# Designing an antibody Fv against a Methanobacterium repeat domain

The target was a bacterial repeat domain-containing protein from Methanobacterium, possibly just one domain of it.

Target sequence: MTCQVRIHAGDNGSVSPQGEFEVEQSSHVYILAEPEPGYQVEMWYINGNQLYGGTKQFRVTAINNELEIRVTFSRTQ

The site combined target strand residues W44, I46, N49 to L51 and Q57 to T61 with loop residues Y52 to T55, I63 and N64. The binder was an antibody Fv, numbered sequentially along each chain rather than by an antibody scheme.

Starting design: VH: QVQLQQSGPGLVKPSQTLSLTCAISGDSDSGGIKIRNWIRQSPSRGLEWLGRIYLVIEGLNDYALSVKSRITINPDTSKNQFSLQLNSVTPEDTAVYYCAREERSEDSESAIWGQGTLVTVSS VL: DIQMTQSPSSLSASVGDRVTITCRASQTVSHKLAWYQQKPGKAPKLLIYAASNLQSGVPSRFSGSGSGTDFTLTISSLQPEDFATYYCQQNYSGYTFGQGTKVEIK

A model of the two together, with the target as the first chain:
């Protein structure tokens, strides 16, 4: 069984890995955001759900058939 | 259906650690994002969210600033349970403590709370 | 930190009345606004999520509206069992509850 993974970043930063790929179910996906200078992580969205802002990295376990991850950035001030 | 049962002592002395456990029964996997919360309620501060964890996401634990230095929330997925530890309590920590099971999908949210545990912090 | 302010803090109404409770956020929470009902001695119960979606098992006399910073809970025809305190809660960024609105039945 596989999980379709899509990861992308909004303006003013980047995310690693990015793009579309597949992983095996129960695999770990390690996510790192890199805001541009003067910016910070504003919010993470997983499968359309707004979750938590502020952290640059986390690990997610692929237990669904699809995993969509999006990150947004805001100015630090 | 889904039920949350809280357990733990209702009386804690100042400077000790408040410890509570929440057990979930009747749970089903809907494929959504699984969130576990602790909330407390007192006459002076009303409802106060303390923190949350995400069951399949490590690194996104989130705690309220007011308790961040003293709080730990841990899952025990083998027992479908999660716990609260609040260190160095004072009488200001006297409240009814609730656990909550939350699940989010693209089109829906659900939240089910435990029965509440009155915890009194006094000598 | 997003502050949630409810109005009024309390009200008295008769059975059959239309009751409106408002909730204002200090910054936009989009549609990420929930309404809870709490009866004395009980845990809060989710009534409405995402501003306007009625939770399963909740009577249709309850409705929610709004987006951004201003939200309303309406009880179209107040019933005796609606004596409770009502809370709004944003879940856009962290969780913050309003201070509550106590509804008393005359």

All structures and outcomes here came from computational prediction, not from lab measurement. Each step modified the current lead, initially the starting design, and was compared with it.

## CDR-H2 and CDR-L3

Step 1 combined heavy-chain V to G at position 56 with light-chain N to L at position 91. The predicted result was neutral, and the current lead stayed. Glycine gave up valine's packing against target T61 and I63 but kept the backbone hydrogen bond with T61, which needs no side chain. Light-chain 91 had no stable contact either way. Heavy-chain D62 also lost target Y52, and light-chain Y92 lost target Q50, so these contacts appeared dispensable here.

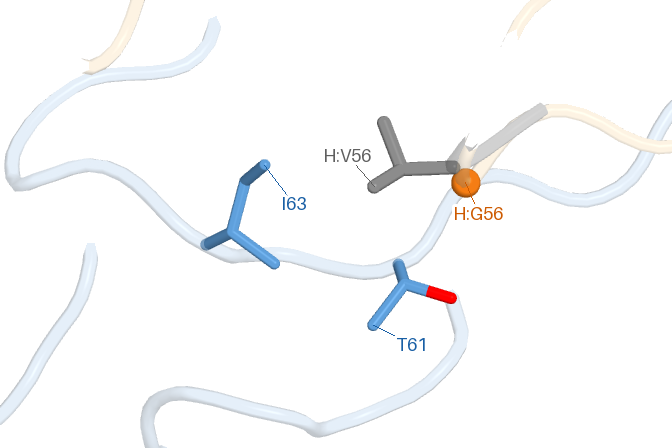
Heavy-chain V to G at position 56 beside target T61 and I63, with the old side chain gray, the new one orange and target residues blue. In every panel, a dashed line is a polar contact in that particular model; the description keeps to bonds found in a majority of the models.

Step 2 introduced heavy-chain E to A at position 58, again with light-chain N to L at position 91. Binding was predicted to weaken, and both were dropped. E58 had met target R59 through backbone hydrogen bonding, packing and a salt bridge, whereas the variant could not be placed reliably. Since step 1 had tolerated the light-chain change, losing glutamate's reach and charge was the likelier cause.

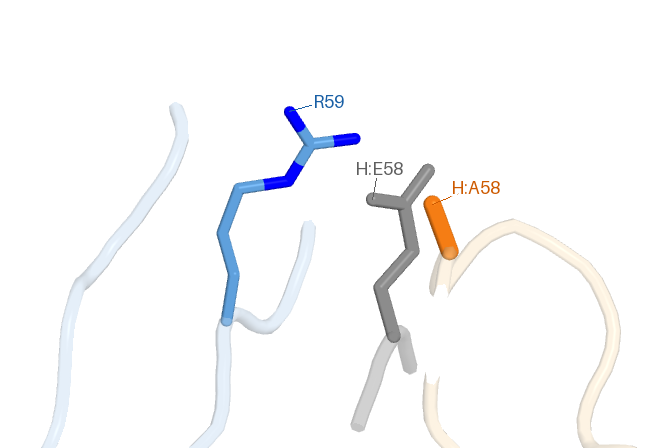
Heavy-chain E to A at position 58 near target R59, with the variant overlaid on the earlier pose.

Step 3 made heavy-chain R to K at position 52, heavy-chain E to S at position 106 and light-chain Y to M at position 92. The prediction was a loss of affinity, so none was kept. R52 had only grazed target L51 and Y52, and E106 target N49, while Y92 had packed against target Q50 and hydrogen-bonded to it through the backbone. No dependable pose remained to show which change mattered.

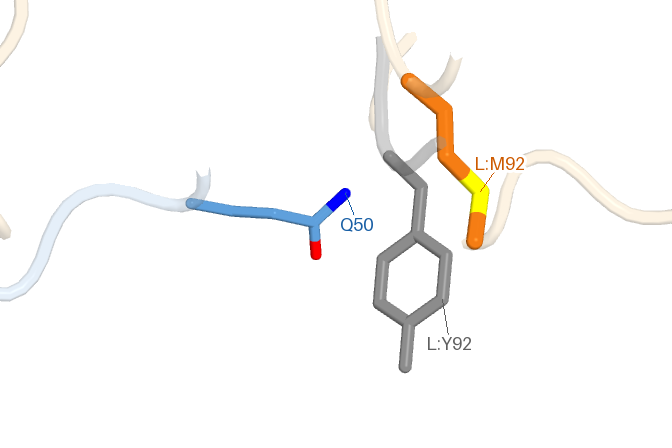
Light-chain Y to M at position 92 near target Q50.

Step 4 paired heavy-chain L to Y at position 55 with light-chain N to Q at position 91. The variant held a large predicted advantage and became the current lead. Leucine had made no lasting contact, but tyrosine packed against target I63, plausibly because its broad ring could reach that hydrophobic side chain. Q91 merely brushed target Y52.

The surroundings shifted too. Heavy-chain R52 now packed on target Y52, heavy-chain Y54 hydrogen-bonded to that residue's backbone, and the backbone bond to target N64 passed from heavy-chain G31 to S30. Light-chain Y92 lost its hold on target Q50. The gain could be credited only to the pair.

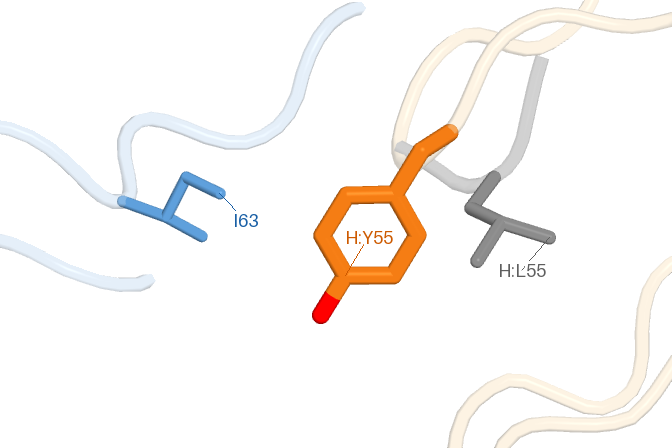
Heavy-chain L to Y at position 55 beside target I63.

## The heavy-chain loops around target N49, T61 and N64

Step 5 made heavy-chain S to A at position 30 and V to K at position 56. The prediction was an improvement, and this became the current lead. A30 kept only a faint contact with target N64, and heavy-chain G31 took back the backbone bond. K56 preserved the backbone pairing and packing with target T61, though it did not pack on I63 in this comparison. Lysine's long hydrocarbon stem can lie against a surface while its charge stays in water, but these small shifts did not clearly explain the gain.

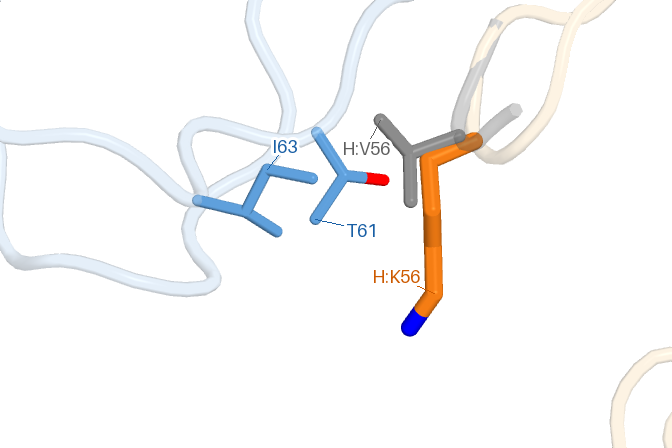
Heavy-chain V to K at position 56 beside target T61 and I63.

Step 6 introduced heavy-chain G to A at position 31 and R to W at position 104. Binding was expected to weaken sharply, and both were discarded. A31 lost glycine's backbone bond to target N64, perhaps because a methyl group restricted the loop. R104 had by now only skimmed target N49, and the bulky tryptophan did little more against N49 and Q50. A hydrogen bond from light-chain K32 to target Q50 also disappeared.

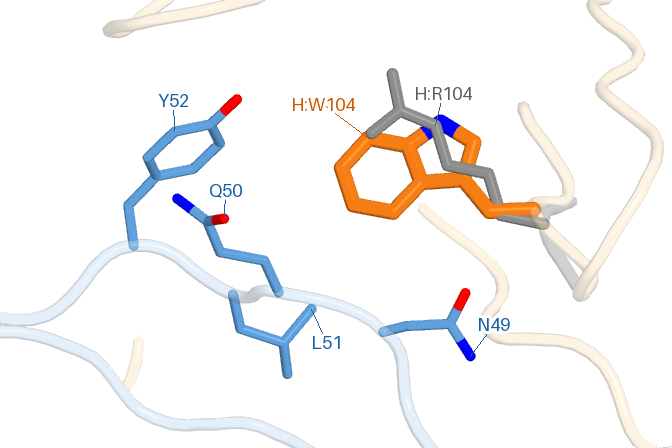
Heavy-chain R to W at position 104 near target N49, Q50, L51 and Y52.

## CDR-L3 beside target Y52

Step 7 made three light-chain changes: Q to N at position 91, Y to G at position 92 and G to P at position 94. Predicted affinity rose, and the variant became the current lead. Position 91 lost its slight contact with target Y52, and G92 only brushed that residue where Y92 had made a backbone hydrogen bond. Position 94 stayed out of steady contact. However, light-chain K32 gained a hydrogen bond to target Y52, and light-chain S93 packed against it. Removing a ring and adding a rigid proline may have reshaped the loop to let these neighbors engage.

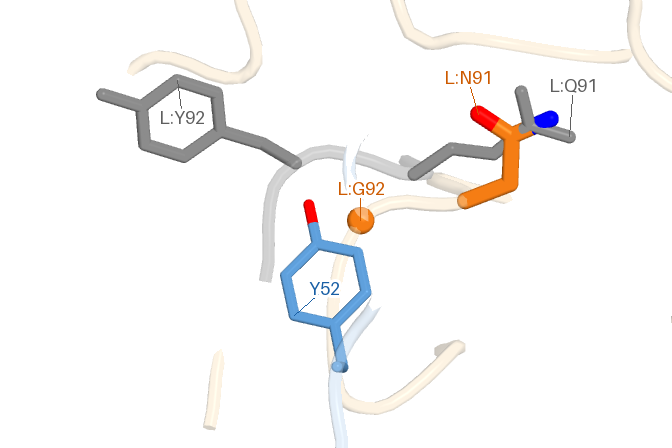
Light-chain Y to G at position 92 and Q to N at position 91 beside target Y52.

## CDR-H2 along the target strand

Step 8 made heavy-chain I to V at position 57, L to V at position 60 and N to G at position 61. The current lead held a wide predicted advantage and stayed. I57 had packed on target F58 and V60, L60 on target L51 and F58, and N61 had grazed target G53. The variant had no convincing placement. Shortening two side chains around the same phenylalanine probably underfilled the hydrophobic patch, although the new glycine could also have loosened the loop.

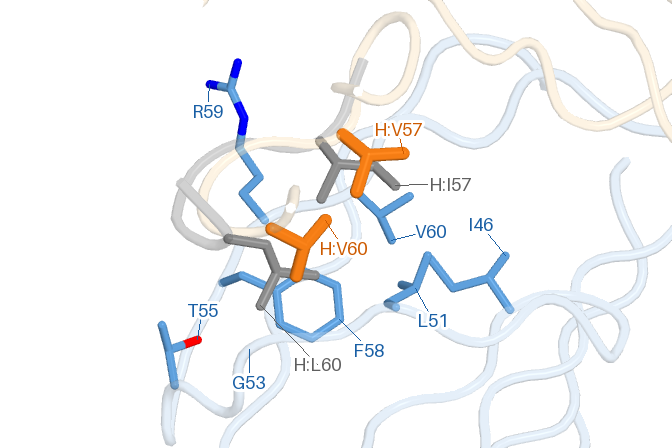
Heavy-chain L to V at position 60 and I to V at position 57, overlooking target I46, L51, G53, T55, F58, R59 and V60.

Step 9 introduced heavy-chain K to N at position 56 and E to N at position 58. This was a major predicted setback and was not kept. In the current lead, K56 packed on target T61 and I63, E58 packed on target R59, and their backbones paired with T61 and R59 respectively. The variant docked differently, with N56 grazing target E22 and V23, and N58 backbone-bonded to E22. Asparagine can make the same backbone bonds in principle, so the side chains probably helped select the site.

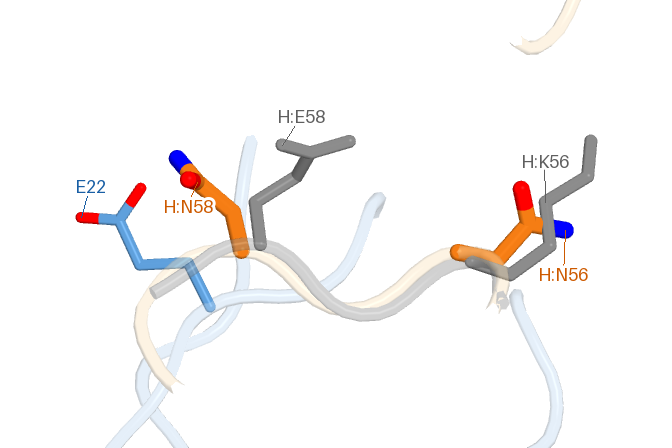
Heavy-chain K to N at position 56 and E to N at position 58 near target E22, with the old binder overlaid on the new pose.

Step 10 made heavy-chain I to L at position 33 and K to Q at position 56. Modelled binding weakened, so the current lead stayed. L33 packed on target I46, N49 and L51, just as isoleucine had. Q56 kept the backbone bond to target T61 and the packing on I63, but stopped packing on T61. Heavy-chain L60 gained contact with target T55, while light-chain K32 lost its bond to target Y52. Either lost contact might have contributed.

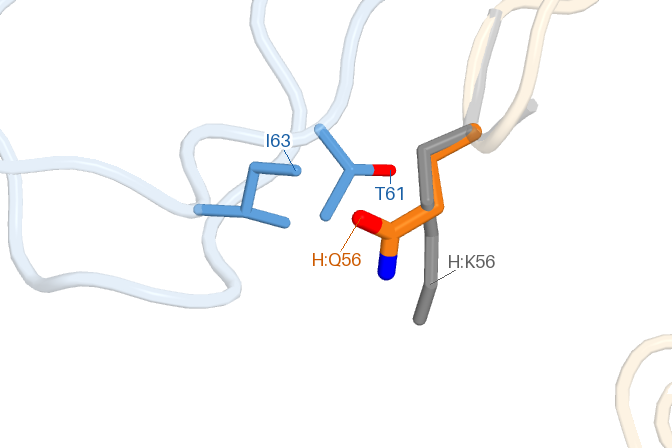
Heavy-chain K to Q at position 56 beside target T61 and I63.

Step 11 combined heavy-chain I to V at position 57, heavy-chain G to R at position 59 and light-chain G to E at position 92. The prediction was a steep loss of affinity, and all were dropped. No trustworthy pose emerged to preserve I57's packing on target F58 and V60, G59's backbone bond to target T55, or G92's light touch on target Y52. Large charged residues may have crowded the glycine sites, but the shorter valine was also a suspect.

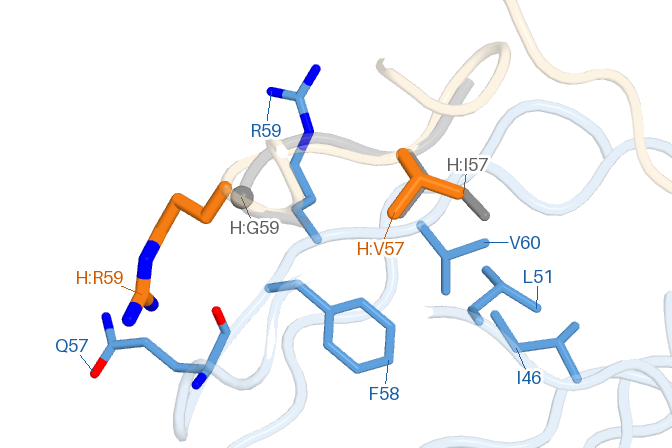
Heavy-chain I to V at position 57 and G to R at position 59, overlaid on the earlier pose near target I46, L51, Q57, F58, R59 and V60.

Step 12 made heavy-chain Y to F at position 54 and E to F at position 58. The predicted comparison strongly favored the current lead, which stayed. Y54 had packed on target L51 and hydrogen-bonded to the backbone of target Y52, a bond phenylalanine's side chain cannot make. The Fv shifted, putting F54 on target P17. F58 left target R59 to pack on E22 and V23, backbone-bonded to E22. As in step 9, a variant lacking E58 had settled elsewhere.

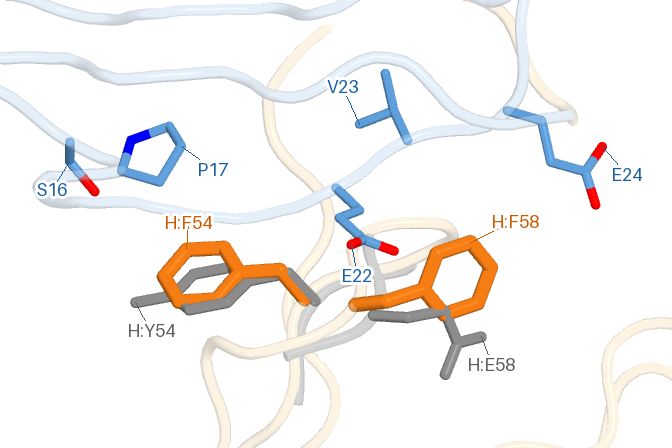
Heavy-chain E to F at position 58 and Y to F at position 54 near target S16, P17, E22, V23 and E24, with the old binder overlaid on the new pose.

Step 13 introduced heavy-chain L to D at position 60 and S to K at position 105. The prediction was a large setback, and neither was kept. D60 traded leucine's packing on target L51 and F58 for packing and a hydrogen bond with target T55. Position 105 only skimmed target N49 either way. Heavy-chain I57 gained packing on target I46 and heavy-chain E106 a backbone bond to target N49, while heavy-chain D62 lost target G53. The new polar contacts apparently could not repay the lost hydrophobic cover.

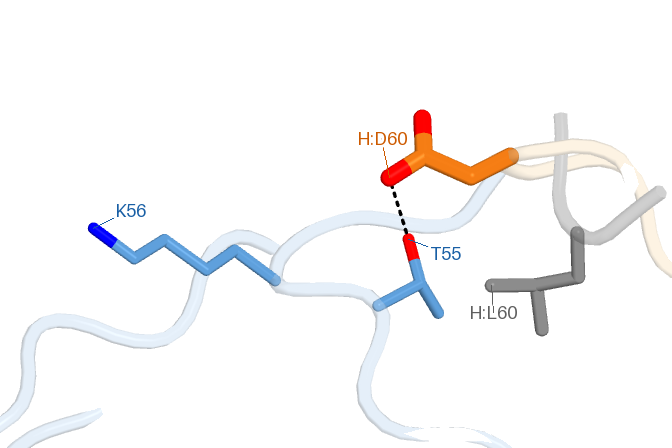
Heavy-chain L to D at position 60 near target T55 and K56, with the old binder overlaid on the new pose.

## CDR-L1 and the heavy-chain contacts

Step 14 paired heavy-chain I to E at position 57 with light-chain K to S at position 32. Binding was predicted to weaken greatly, and both were discarded. The variant could not be docked with confidence. Glutamate would bring a charge against hydrophobic target F58 and V60, while serine was probably too short for lysine's hydrogen bonds to target Q50 and Y52.

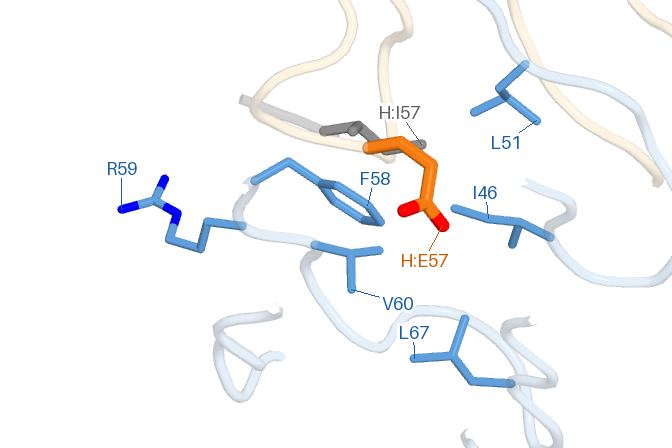
Heavy-chain I to E at position 57, overlaid on the earlier pose near target I46, L51, F58, R59, V60 and L67.

Step 15 made light-chain K to Y at position 32 and S to W at position 93. Predicted affinity fell sharply, so the current lead stayed. Y32 lost both lysine hydrogen bonds and found no stable replacement. W93 packed on target Y52, as serine already had. Heavy-chain R52 and Y54 lost their contacts with target Y52, and heavy-chain D62 lost target G53, suggesting that the added bulk disturbed the fit around this loop.

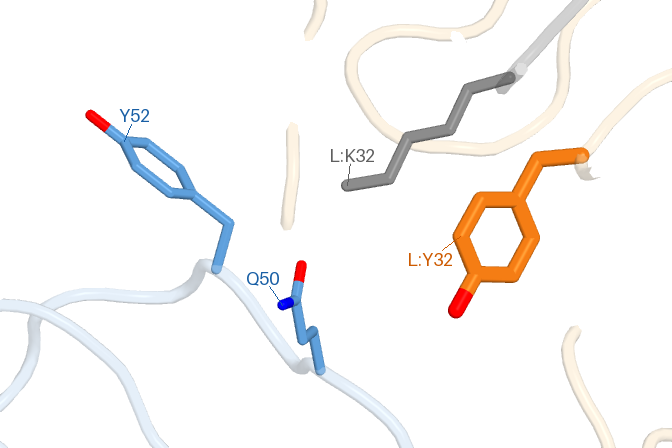
Light-chain K to Y at position 32 near target Q50 and Y52.

Step 16 introduced heavy-chain R to Y at position 52 and G to A at position 59. The current lead was far ahead in predicted binding and was retained. R52 had packed on target Y52 and G59 had backbone-bonded to target T55, but the variant had no reliable pose. Together with step 11, this suggested little room for a side chain at 59, though neither step isolated it.

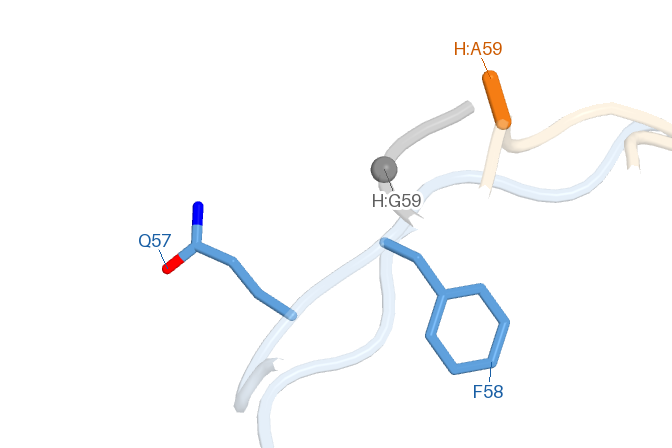
Heavy-chain G to A at position 59, overlaid on the earlier pose near target Q57 and F58.

Step 17 combined heavy-chain A to S at position 30, heavy-chain K to Q at position 56 and light-chain K to L at position 32. This was a predicted setback and was not kept. S30 still grazed target N64 but no longer I63, and heavy-chain G31 lost its bond to N64. Q56 kept lysine's contacts and added a hydrogen bond to target T61. L32, lacking a polar tip, lost the bonds to target Q50 and Y52. Those losses may have outweighed the new bond.

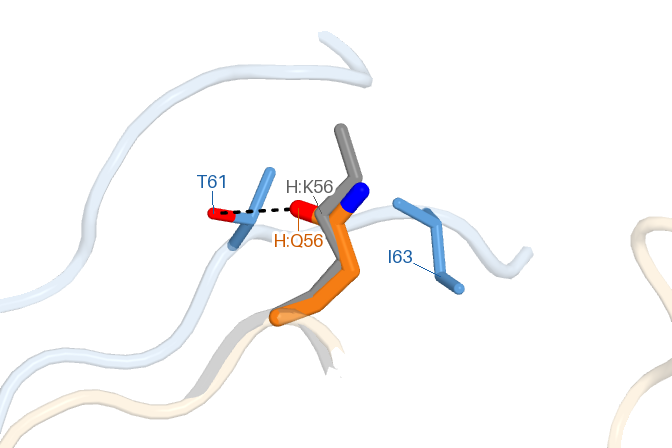
Heavy-chain K to Q at position 56 alongside target T61 and I63.

## The whole interface

The best design came from step 7, with a confidently modelled interface and far better predicted binding than the start. It carried heavy-chain S to A at position 30, L to Y at position 55 and V to K at position 56, plus light-chain Y to G at position 92 and G to P at position 94. Light-chain 91 had returned to N.

Final design: VH: QVQLQQSGPGLVKPSQTLSLTCAISGDSDAGGIKIRNWIRQSPSRGLEWLGRIYYKIEGLNDYALSVKSRITINPDTSKNQFSLQLNSVTPEDTAVYYCAREERSEDSESAIWGQGTLVTVSS VL: DIQMTQSPSSLSASVGDRVTITCRASQTVSHKLAWYQQKPGKAPKLLIYAASNLQSGVPSRFSGSGSGTDFTLTISSLQPEDFATYYCQQNGSPYTFGQGTKVEIK

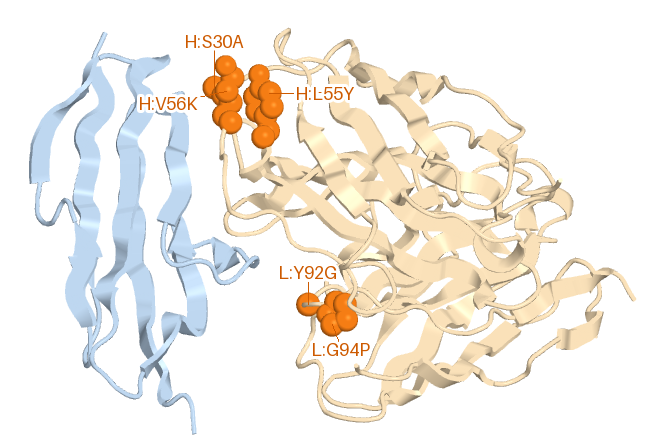
The final complex, with the target pale blue, the binder pale orange and side chains that differ from the start as orange spheres.

The predictions favored a CDR-H2 backbone bonded to target T55, R59 and T61, with glycine at heavy-chain 59, glutamate at 58 and lysine at 56. Around it, they favored full-sized hydrophobic side chains: heavy-chain I33 on target I46 and L51, I57 on F58 and V60, L60 on L51 and F58, and Y55 on I63.

At the edges, they favored hydrogen bonding from light-chain K32 to target Q50 and Y52, from heavy-chain Y54 to target Y52, and from the heavy-chain G31 backbone to target N64. Heavy-chain R52 and D62 and a compact light-chain S93 completed the packing around target Y52.

Because changes always came in groups, individual preferences remained inferences. The predictions argued against shortening or charging heavy-chain 57 and 60, replacing heavy-chain E58 or light-chain K32, adding side chains at heavy-chain 31 or 59, and crowding the target Y52 loop with new aromatic rings.